Side-chain substitutions in a minibinder against a PepSY domain-containing protein

The target was a PepSY domain-containing protein from a Candidatus Woesearchaeota archaeon.

Target sequence: MLEFKQALSKLHASETFRDYQKKNASSYLTNSLHINEWQINYFSPKTHLITSFIINSKIDSKIKKKTLEAKNQKFPVLNKNKIHIDVEKALSNSVNNASSNELNKSNGVTIIIIQTENSIPVWNISIPTASLKVINIKVSAESGDILEKSEKSIIETR

Starting binder sequence: MSKEIKKAMKELEKEIKNKDFDFEEVKEKLSKAAEELILETLAVGNPLYQDFIDMYTDVYFSKNRKELKKIFDDYYKYIKEND

Structure prediction before any mutation:
């Protein structure tokens, strides 16, 4: 799995993003999501559109782009310079604080969101566990502190 | 919801009606649909992305056709009601 800042650097070096930015100078990074690949979301306040960039880890792969009409009025800025703790460290902090029965460290099943909450960048990490629970952990991307932890039983929530 | 997701769900609806549907194949297809639902809803600021995280994890832990069919039926109804 690429670190988020590495995925951002790959995006910013691409012709796809440079062409996008020329036409969308007021757009900004608002959030990102990783399940199997990084999806990096830019919001344009001028057009009220979200542009999603899909970042493949392969060196020579082209960056895919999707344009979506935003459903919400507000998208906070995600300031990369406030991200002092990148995804691998955030995951390590989350796993070390998870219950001892958590064994799944595969990126294919872990859902990772980075977005601004209360003016700070926050990692929102959802980890399925072997005991049929989902552990949700919020980690400050500034400090690495665990901000919130919750557990949910999958079988009994439905 | 995108045309691609709607098409995938309609194809799954047909597949799941077969009582002998391939569990692993349908599980993988439903997992991909849940992933795309999370990605699309988060991107546009729709708070439903949290419900689709639940869908993704429910599918991940499903063990048999009965559970997988219940998950599909519940979320397909939910998607249609909120589209």
């Amino acid at each position: 799995m690429l670190e988020f800042k590495q995925a951002l650097s790959k995006l910013h070096a691409s012709e796809t993003f440079r062409d996008y930015q020329k036409k969308n100078a007021s757009s900004y990074l608002t959030n990102s999501l990783h399940i199997n690949e990084w999806q990096i979301n830019y919001f344009s306040p001028k057009t009220h559109l979200i542009t999603s960039f899909i970042i493949n880890s392969k060196i020579d792969s082209k960056i895919k782009k999707k344009t979506l009409e935003a459903k919400n009025q507000k998208f906070p800025v995600l300031n990369k310079n406030k991200i002092h703790i990148d995804v691998e460290k955030a995951l390590s902090n989350s796993v070390n604080n998870a219950s001892s029965n958590e064994l799944n460290k595969s990126n294919g099943v872990t859902i990772i969101i980075i977005q601004t909450e209360n003016s700070i960048p926050v990692w929102n990490i959802s980890i399925p566990t072997a005991s049929l629970k989902v552990i949700n952990i919020k980690v400050s991307a500034e400090s690495g502190d665990i901000l919130e932890k919750s557990e949910k039983s999958i079988i009994e929530t439905r | 919801m995108s045309k691609e997701i709607k098409k995938a769900m309609k194809e799954l609806e047909k597949e799941i009606k077969n009582k002998d549907f391939d569990f692993e194949e349908v599980k993988e297809k439903l997992s991909k649909a849940a992933e795309e639902l999370i990605l699309e809803t988060l991107a546009v600021g729709n708070p439903l992305y949290q419900d689709f995280i639940d869908m993704y994890t429910d599918v991940y832990f499903s063990k048999n056709r009965k559970e997988l069919k219940k998950i599909f039926d519940d979320y397909y109804k939910y998607i249609k009601e909120n589209d």

All structures and effects on binding described here were computed, and none was tested by experiment.

The first trial was Phe61Met, in the binder's third helix, where the ring rested against target residues Pro128, Thr129, Leu132 and Ile154. For this variant, the predicted strength of binding shrank. The model could not place the binder reliably, so the contacts offered no explanation, though a flexible methionine may cover this largely nonpolar patch less well than a flat ring. The starting design remained the baseline, the best design so far.

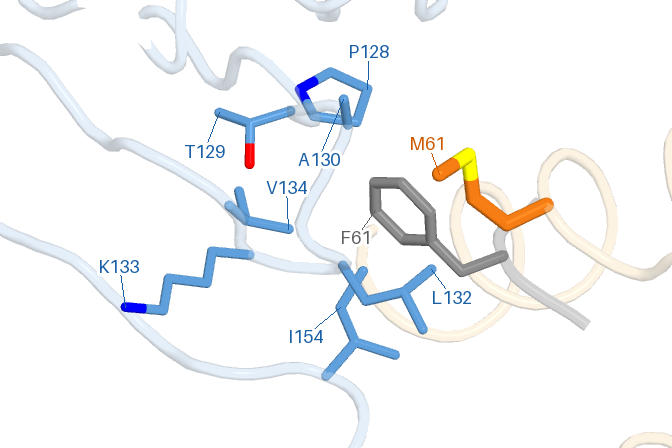
Phe61Met near target Pro128, Thr129, Leu132 and Ile154, with the old side chain in gray, the new one in orange and target residues in blue. Each close-up shows one of several predicted models, with close polar atoms joined by dashes; the description keeps to bonds found in a majority of the models.

Val44Ala changed a residue in the binder's second helix that touched target Leu68, Ala70 and Lys71 and formed backbone hydrogen bonds with Lys71 and Asn72. The variant underperformed the baseline in the predictions. Alanine only grazed the target, and those backbone bonds disappeared. A methyl group was probably too small to hold this segment against the target loop.

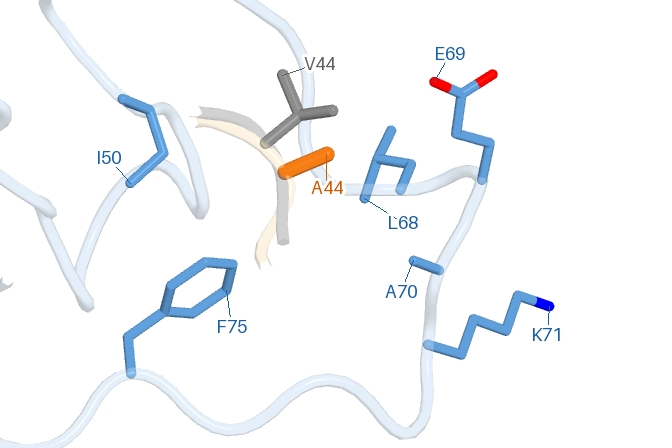
Val44Ala beside target Leu68, Ala70 and Lys71.

Val44Ile replaced the same valine, with its packing and backbone bonds around target Lys71. The modeled result was probably a better binder. Isoleucine preserved the valine's contacts, and binder Thr57 also reached target Pro128. The extra carbon likely filled the site more fully while keeping the branched, nonpolar shape. This variant became the baseline.

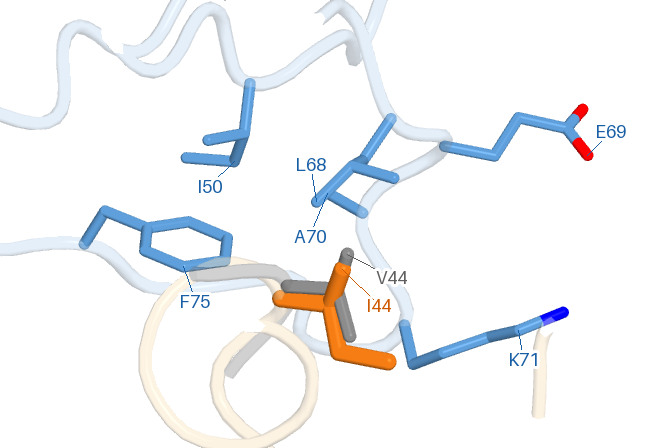
Val44Ile beside target Leu68, Ala70 and Lys71.

Ile44Lys put a charge where the binder's isoleucine met target Leu68, Ala70 and Lys71. The mutant was expected to bind far less avidly than the baseline. The binder shifted, the lysine made only glancing contact, and the backbone bonds at this position were lost. A long cationic chain seemed poorly suited to nonpolar packing beside a target lysine, and Ile44 stayed.

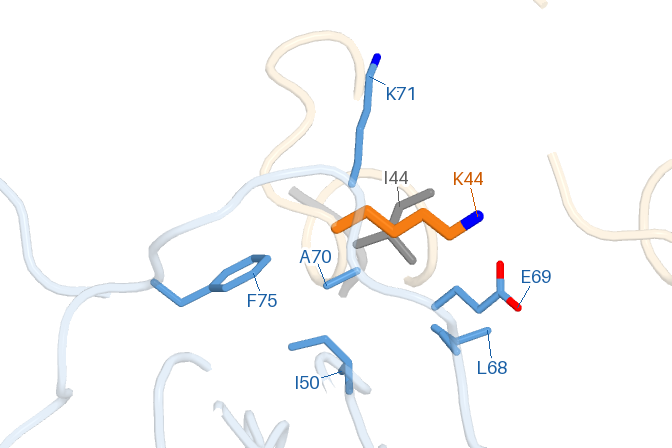
Ile44Lys near target Glu69, Ala70, Lys71 and Phe75.

Next, the binder's fourth helix was altered by Glu67Asp, at a residue lying against target Thr157. Its predicted grip stayed about the same. The shorter acid formed a salt bridge with target Arg158, but an exposed ion pair competes with water and may add little. The substitution was not carried forward.

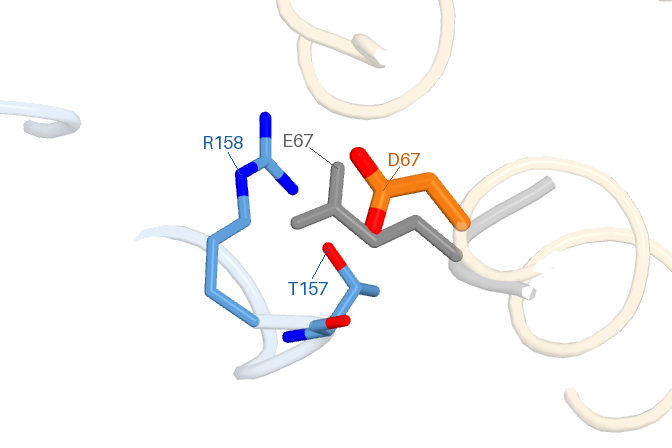
Glu67Asp near target Thr157 and Arg158.

Ile53Val shortened a third-helix side chain that lay on target Ile111. In comparison to the baseline, the variant showed a loss of predicted affinity. Valine still reached Ile111, but binder Thr57 lost touch with target Ile154. Removing a carbon probably loosened the fit of this helix on the target's strands.

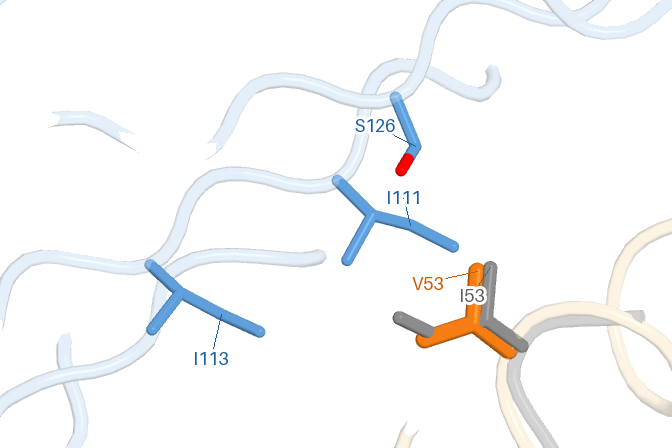
Ile53Val facing target Ile111, Ile113 and Ser126.

Glu36Gln neutralized a second-helix residue that formed a salt bridge with target Lys66. The computed strength of binding fell steeply, and no dependable bound arrangement emerged. Glutamine has nearly the shape of glutamate, so the missing charge was the likeliest cause.

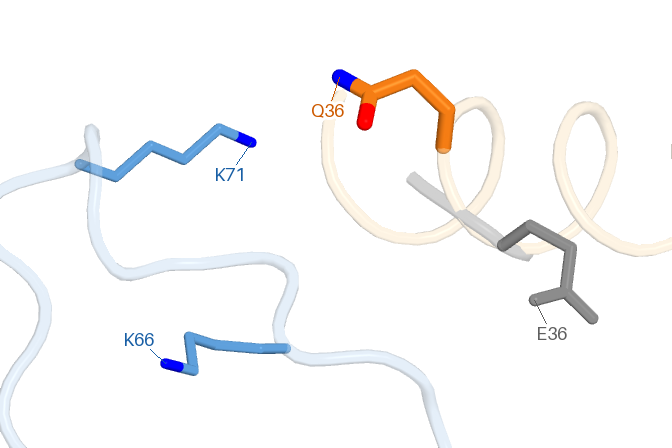
Glu36Gln near target Lys66 and Lys71.

Glu35Thr changed the neighboring binder residue, which rested on target Ile35 and hydrogen-bonded to target Asn36. The variant fell short of the baseline in the modeling. Threonine scarcely reached Ile35, and binder residues 44 and 45 lost backbone bonds to target Lys71 and Asn72, respectively. Glutamate's length apparently let it pack with its stem and hydrogen-bond with its tip.

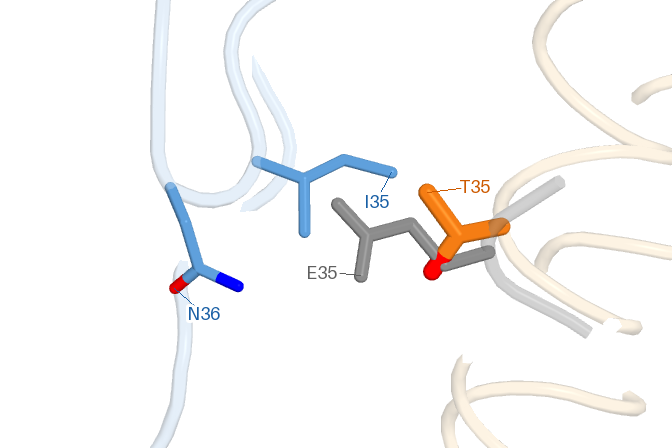
Glu35Thr beside target Ile35 and Asn36.

Asp54Thr replaced an acid in the binder's third helix that paired with target Lys152. The prediction pointed to a better binder. Threonine gave up the salt bridge and leaned on target Ile154, while binder Ile53 gained contact with target Val134. A partly nonpolar side chain may have suited the edge of this hydrophobic surface better than a charge. The baseline now carried Val44Ile + Asp54Thr.

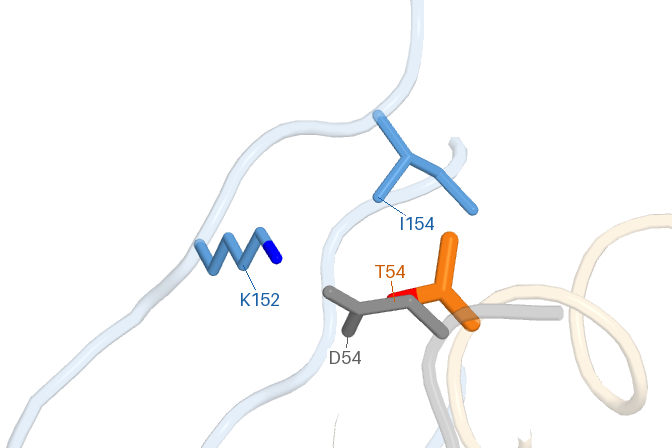
Asp54Thr near target Lys152 and Ile154.

Ile53Ala trimmed a binder side chain that now touched target Ile111, Ser126 and Val134. The mutant was predicted to bind much less avidly than the baseline, and its position on the target was uncertain. Together with the valine result, this suggested that the penalty grew as nonpolar bulk was removed.

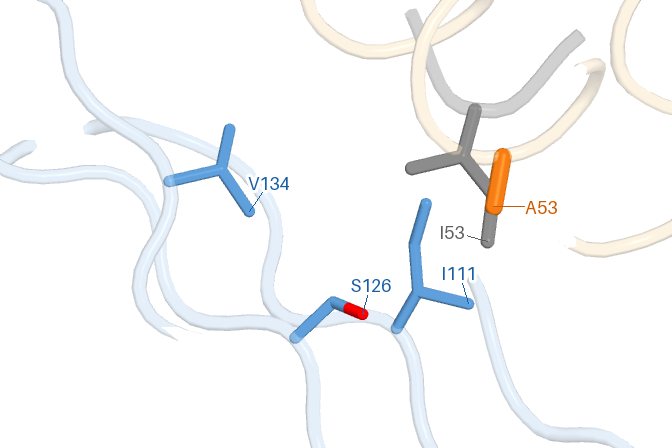
Ile53Ala facing target Ile111, Ser126 and Val134.

The binder was again altered by Glu36Gln, this time with Thr54 present and the glutamate still paired with target Lys66. Its modeled grip was greatly loosened, and again no convincing complex formed. The preference for the acid thus held in both backgrounds.

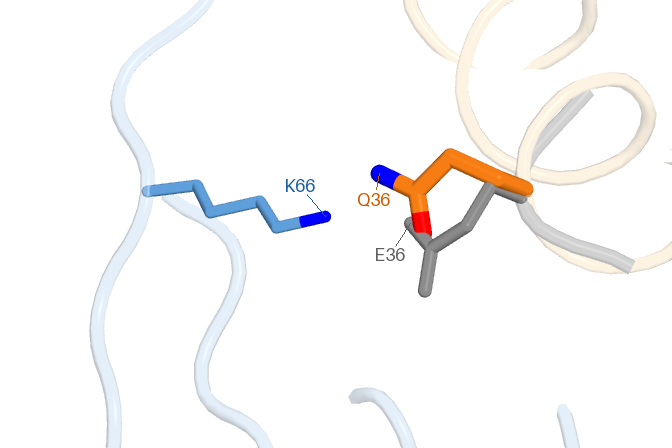
Glu36Gln, overlaid on the baseline pose, near target Lys66.

Ile53Trp placed a large ring where the binder's isoleucine met target Ile111, Ser126 and Val134. Relative to the baseline, the variant showed a large loss of predicted affinity. Tryptophan touched Ile111 and Ser126, but the binder moved and its Ile44 lost the backbone bonds to target Lys71 and Asn72. The ring was probably too bulky for a site where smaller residues had also fared worse.

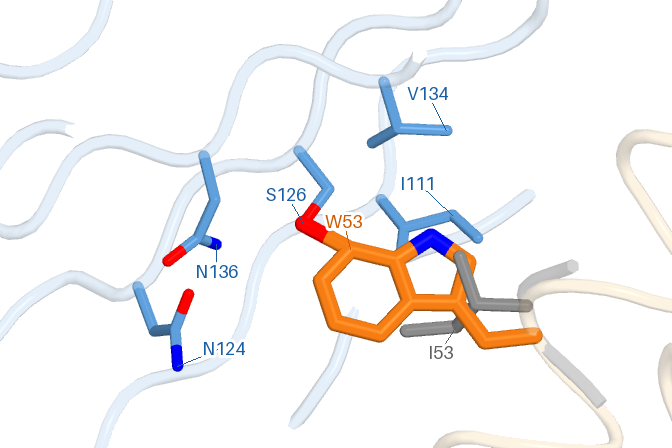
Ile53Trp among target Ile111, Ser126 and Val134.

Phe61Ile replaced the binder ring that now covered target Pro128, Thr129, Ala130 and Leu132. The expected strength of binding declined. Isoleucine touched Leu132 and Ile154 but no longer reached residues 128 to 130. As with methionine, nonpolar character alone seemed insufficient without the breadth of the ring.

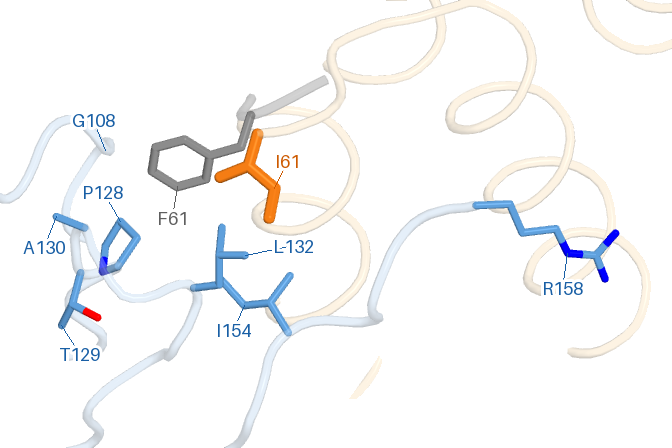
Phe61Ile near target Pro128, Thr129, Leu132 and Ile154.

Tyr60Asn changed a third-helix residue that lay against target Asn107 and Gly108 and hydrogen-bonded to the Asn107 backbone. The variant was predicted to perform much like the baseline. Asparagine made no lasting contact with the target, so the tyrosine's hold on this loop probably contributed little, although binder Tyr56 gained contact with target Ile111 and may have compensated. Tyr60 was retained.

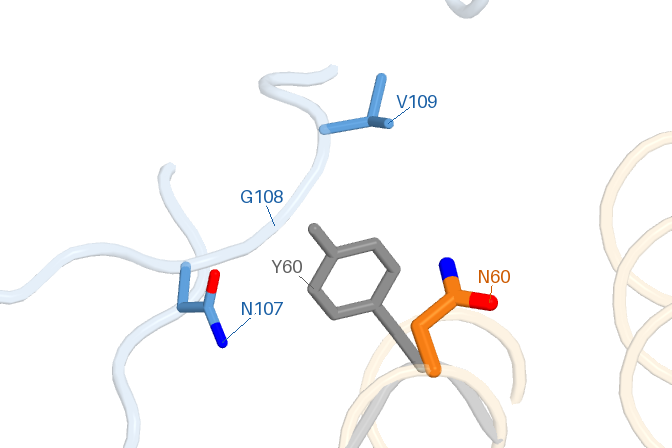
Tyr60Asn beside target Asn107, Gly108 and Val109.

Ile44Asn introduced a polar amide where the binder's isoleucine packed against target Leu68, Glu69 and Lys71. The modeling indicated a far worse binder. Asparagine formed hydrogen bonds with the Lys71 backbone and Asn72, but the packing was gone. Hydrogen bonds apparently could not replace nonpolar bulk here, in keeping with the alanine and lysine results.

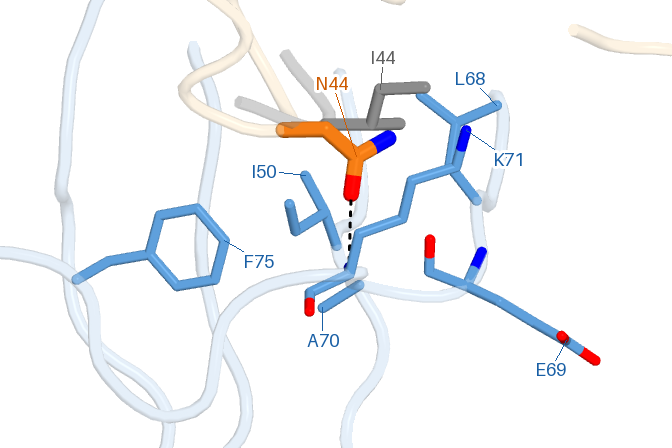
Ile44Asn beside target Leu68, Glu69 and Lys71.

Glu40Lys reversed the charge of a second-helix residue resting on target Leu68. The mutant was expected to bind far less avidly than the baseline. With no trustworthy pose, the contacts could not show why, but repulsion from the lysine-rich stretch around Leu68 was plausible.

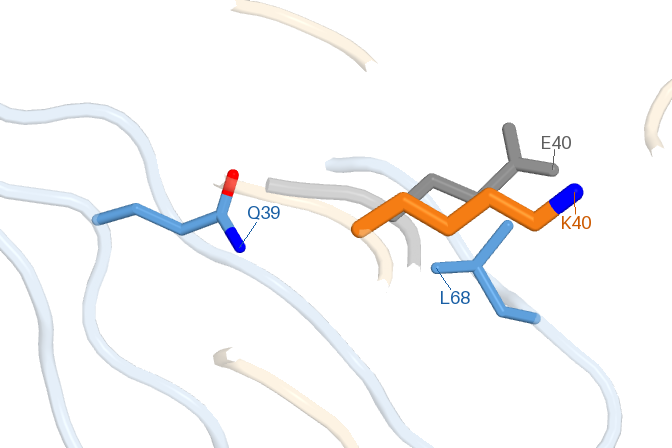
Glu40Lys, overlaid on the baseline pose, near target Gln39 and Leu68.

The binder's third helix was altered by Thr57Phe, where threonine touched target Pro128, Val134 and Ile154. Its predicted grip was tightened. The ring kept Pro128 and Val134 and reached target Ile111 and Ser126, while binder Phe61 picked up Ile154. Phenylalanine likely filled hydrophobic space that threonine had left open. The substitution joined the baseline.

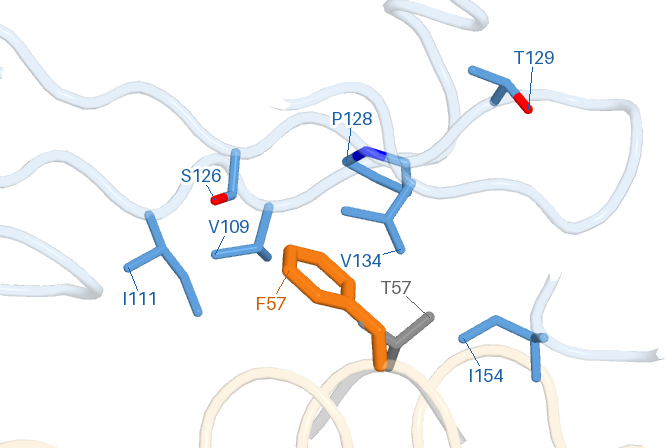
Thr57Phe among target Ile111, Ser126, Pro128 and Val134.

Glu35Pro replaced the binder glutamate that contacted target Ile35 and Asn36. Compared with the baseline, the variant lost predicted affinity. Proline only brushed Ile35 and made no bond to Asn36, and binder Tyr56 also lost contact with Ile35. Like threonine, it probably lacked the reach, and it may also have strained the helix. Glu35 stayed.

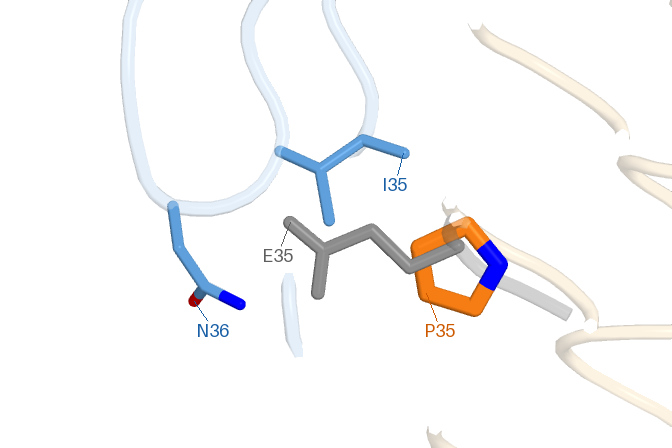
Glu35Pro beside target Ile35 and Asn36.

The best design overall carried Val44Ile + Asp54Thr + Thr57Phe. It was predicted to bind far better than the starting design, with a confidently modeled interface.

Final binder sequence: MSKEIKKAMKELEKEIKNKDFDFEEVKEKLSKAAEELILETLAIGNPLYQDFITMYFDVYFSKNRKELKKIFDDYYKYIKEND

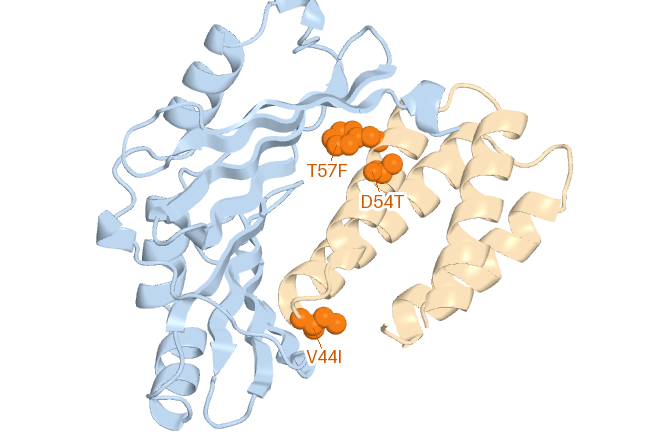
The final complex, with the target in pale blue, the binder in pale orange and the side chains that differ from the start as orange spheres.

Against this target, the predictions favored closely fitted nonpolar side chains on the binder's third helix: isoleucine at 53 on target Ile111, phenylalanine at 57 across Ile111, Ser126, Pro128 and Val134, and phenylalanine at 61 on Pro128, Leu132 and Ile154. Threonine was preferred to aspartate at binder position 54, where it hydrogen-bonded to target Lys152 in the final model. On the second helix, position 44 favored a branched hydrophobe, best of all isoleucine, packed against target Leu68 and Lys71 and backbone-bonded to the latter. Binder Leu39 and Leu42 also packed on target Leu33 but were never varied.

The predictions also favored keeping the binder's glutamates at 35, 36 and 40, although only Glu35 made steady target contact in the final model. Positions 60 and 67 tolerated the substitutions tried. The changes to avoid were small, polar or charged residues at 44, shrinking or greatly enlarging 53, losing the ring at 61, shortening 35, neutralizing 36 and reversing the charge at 40.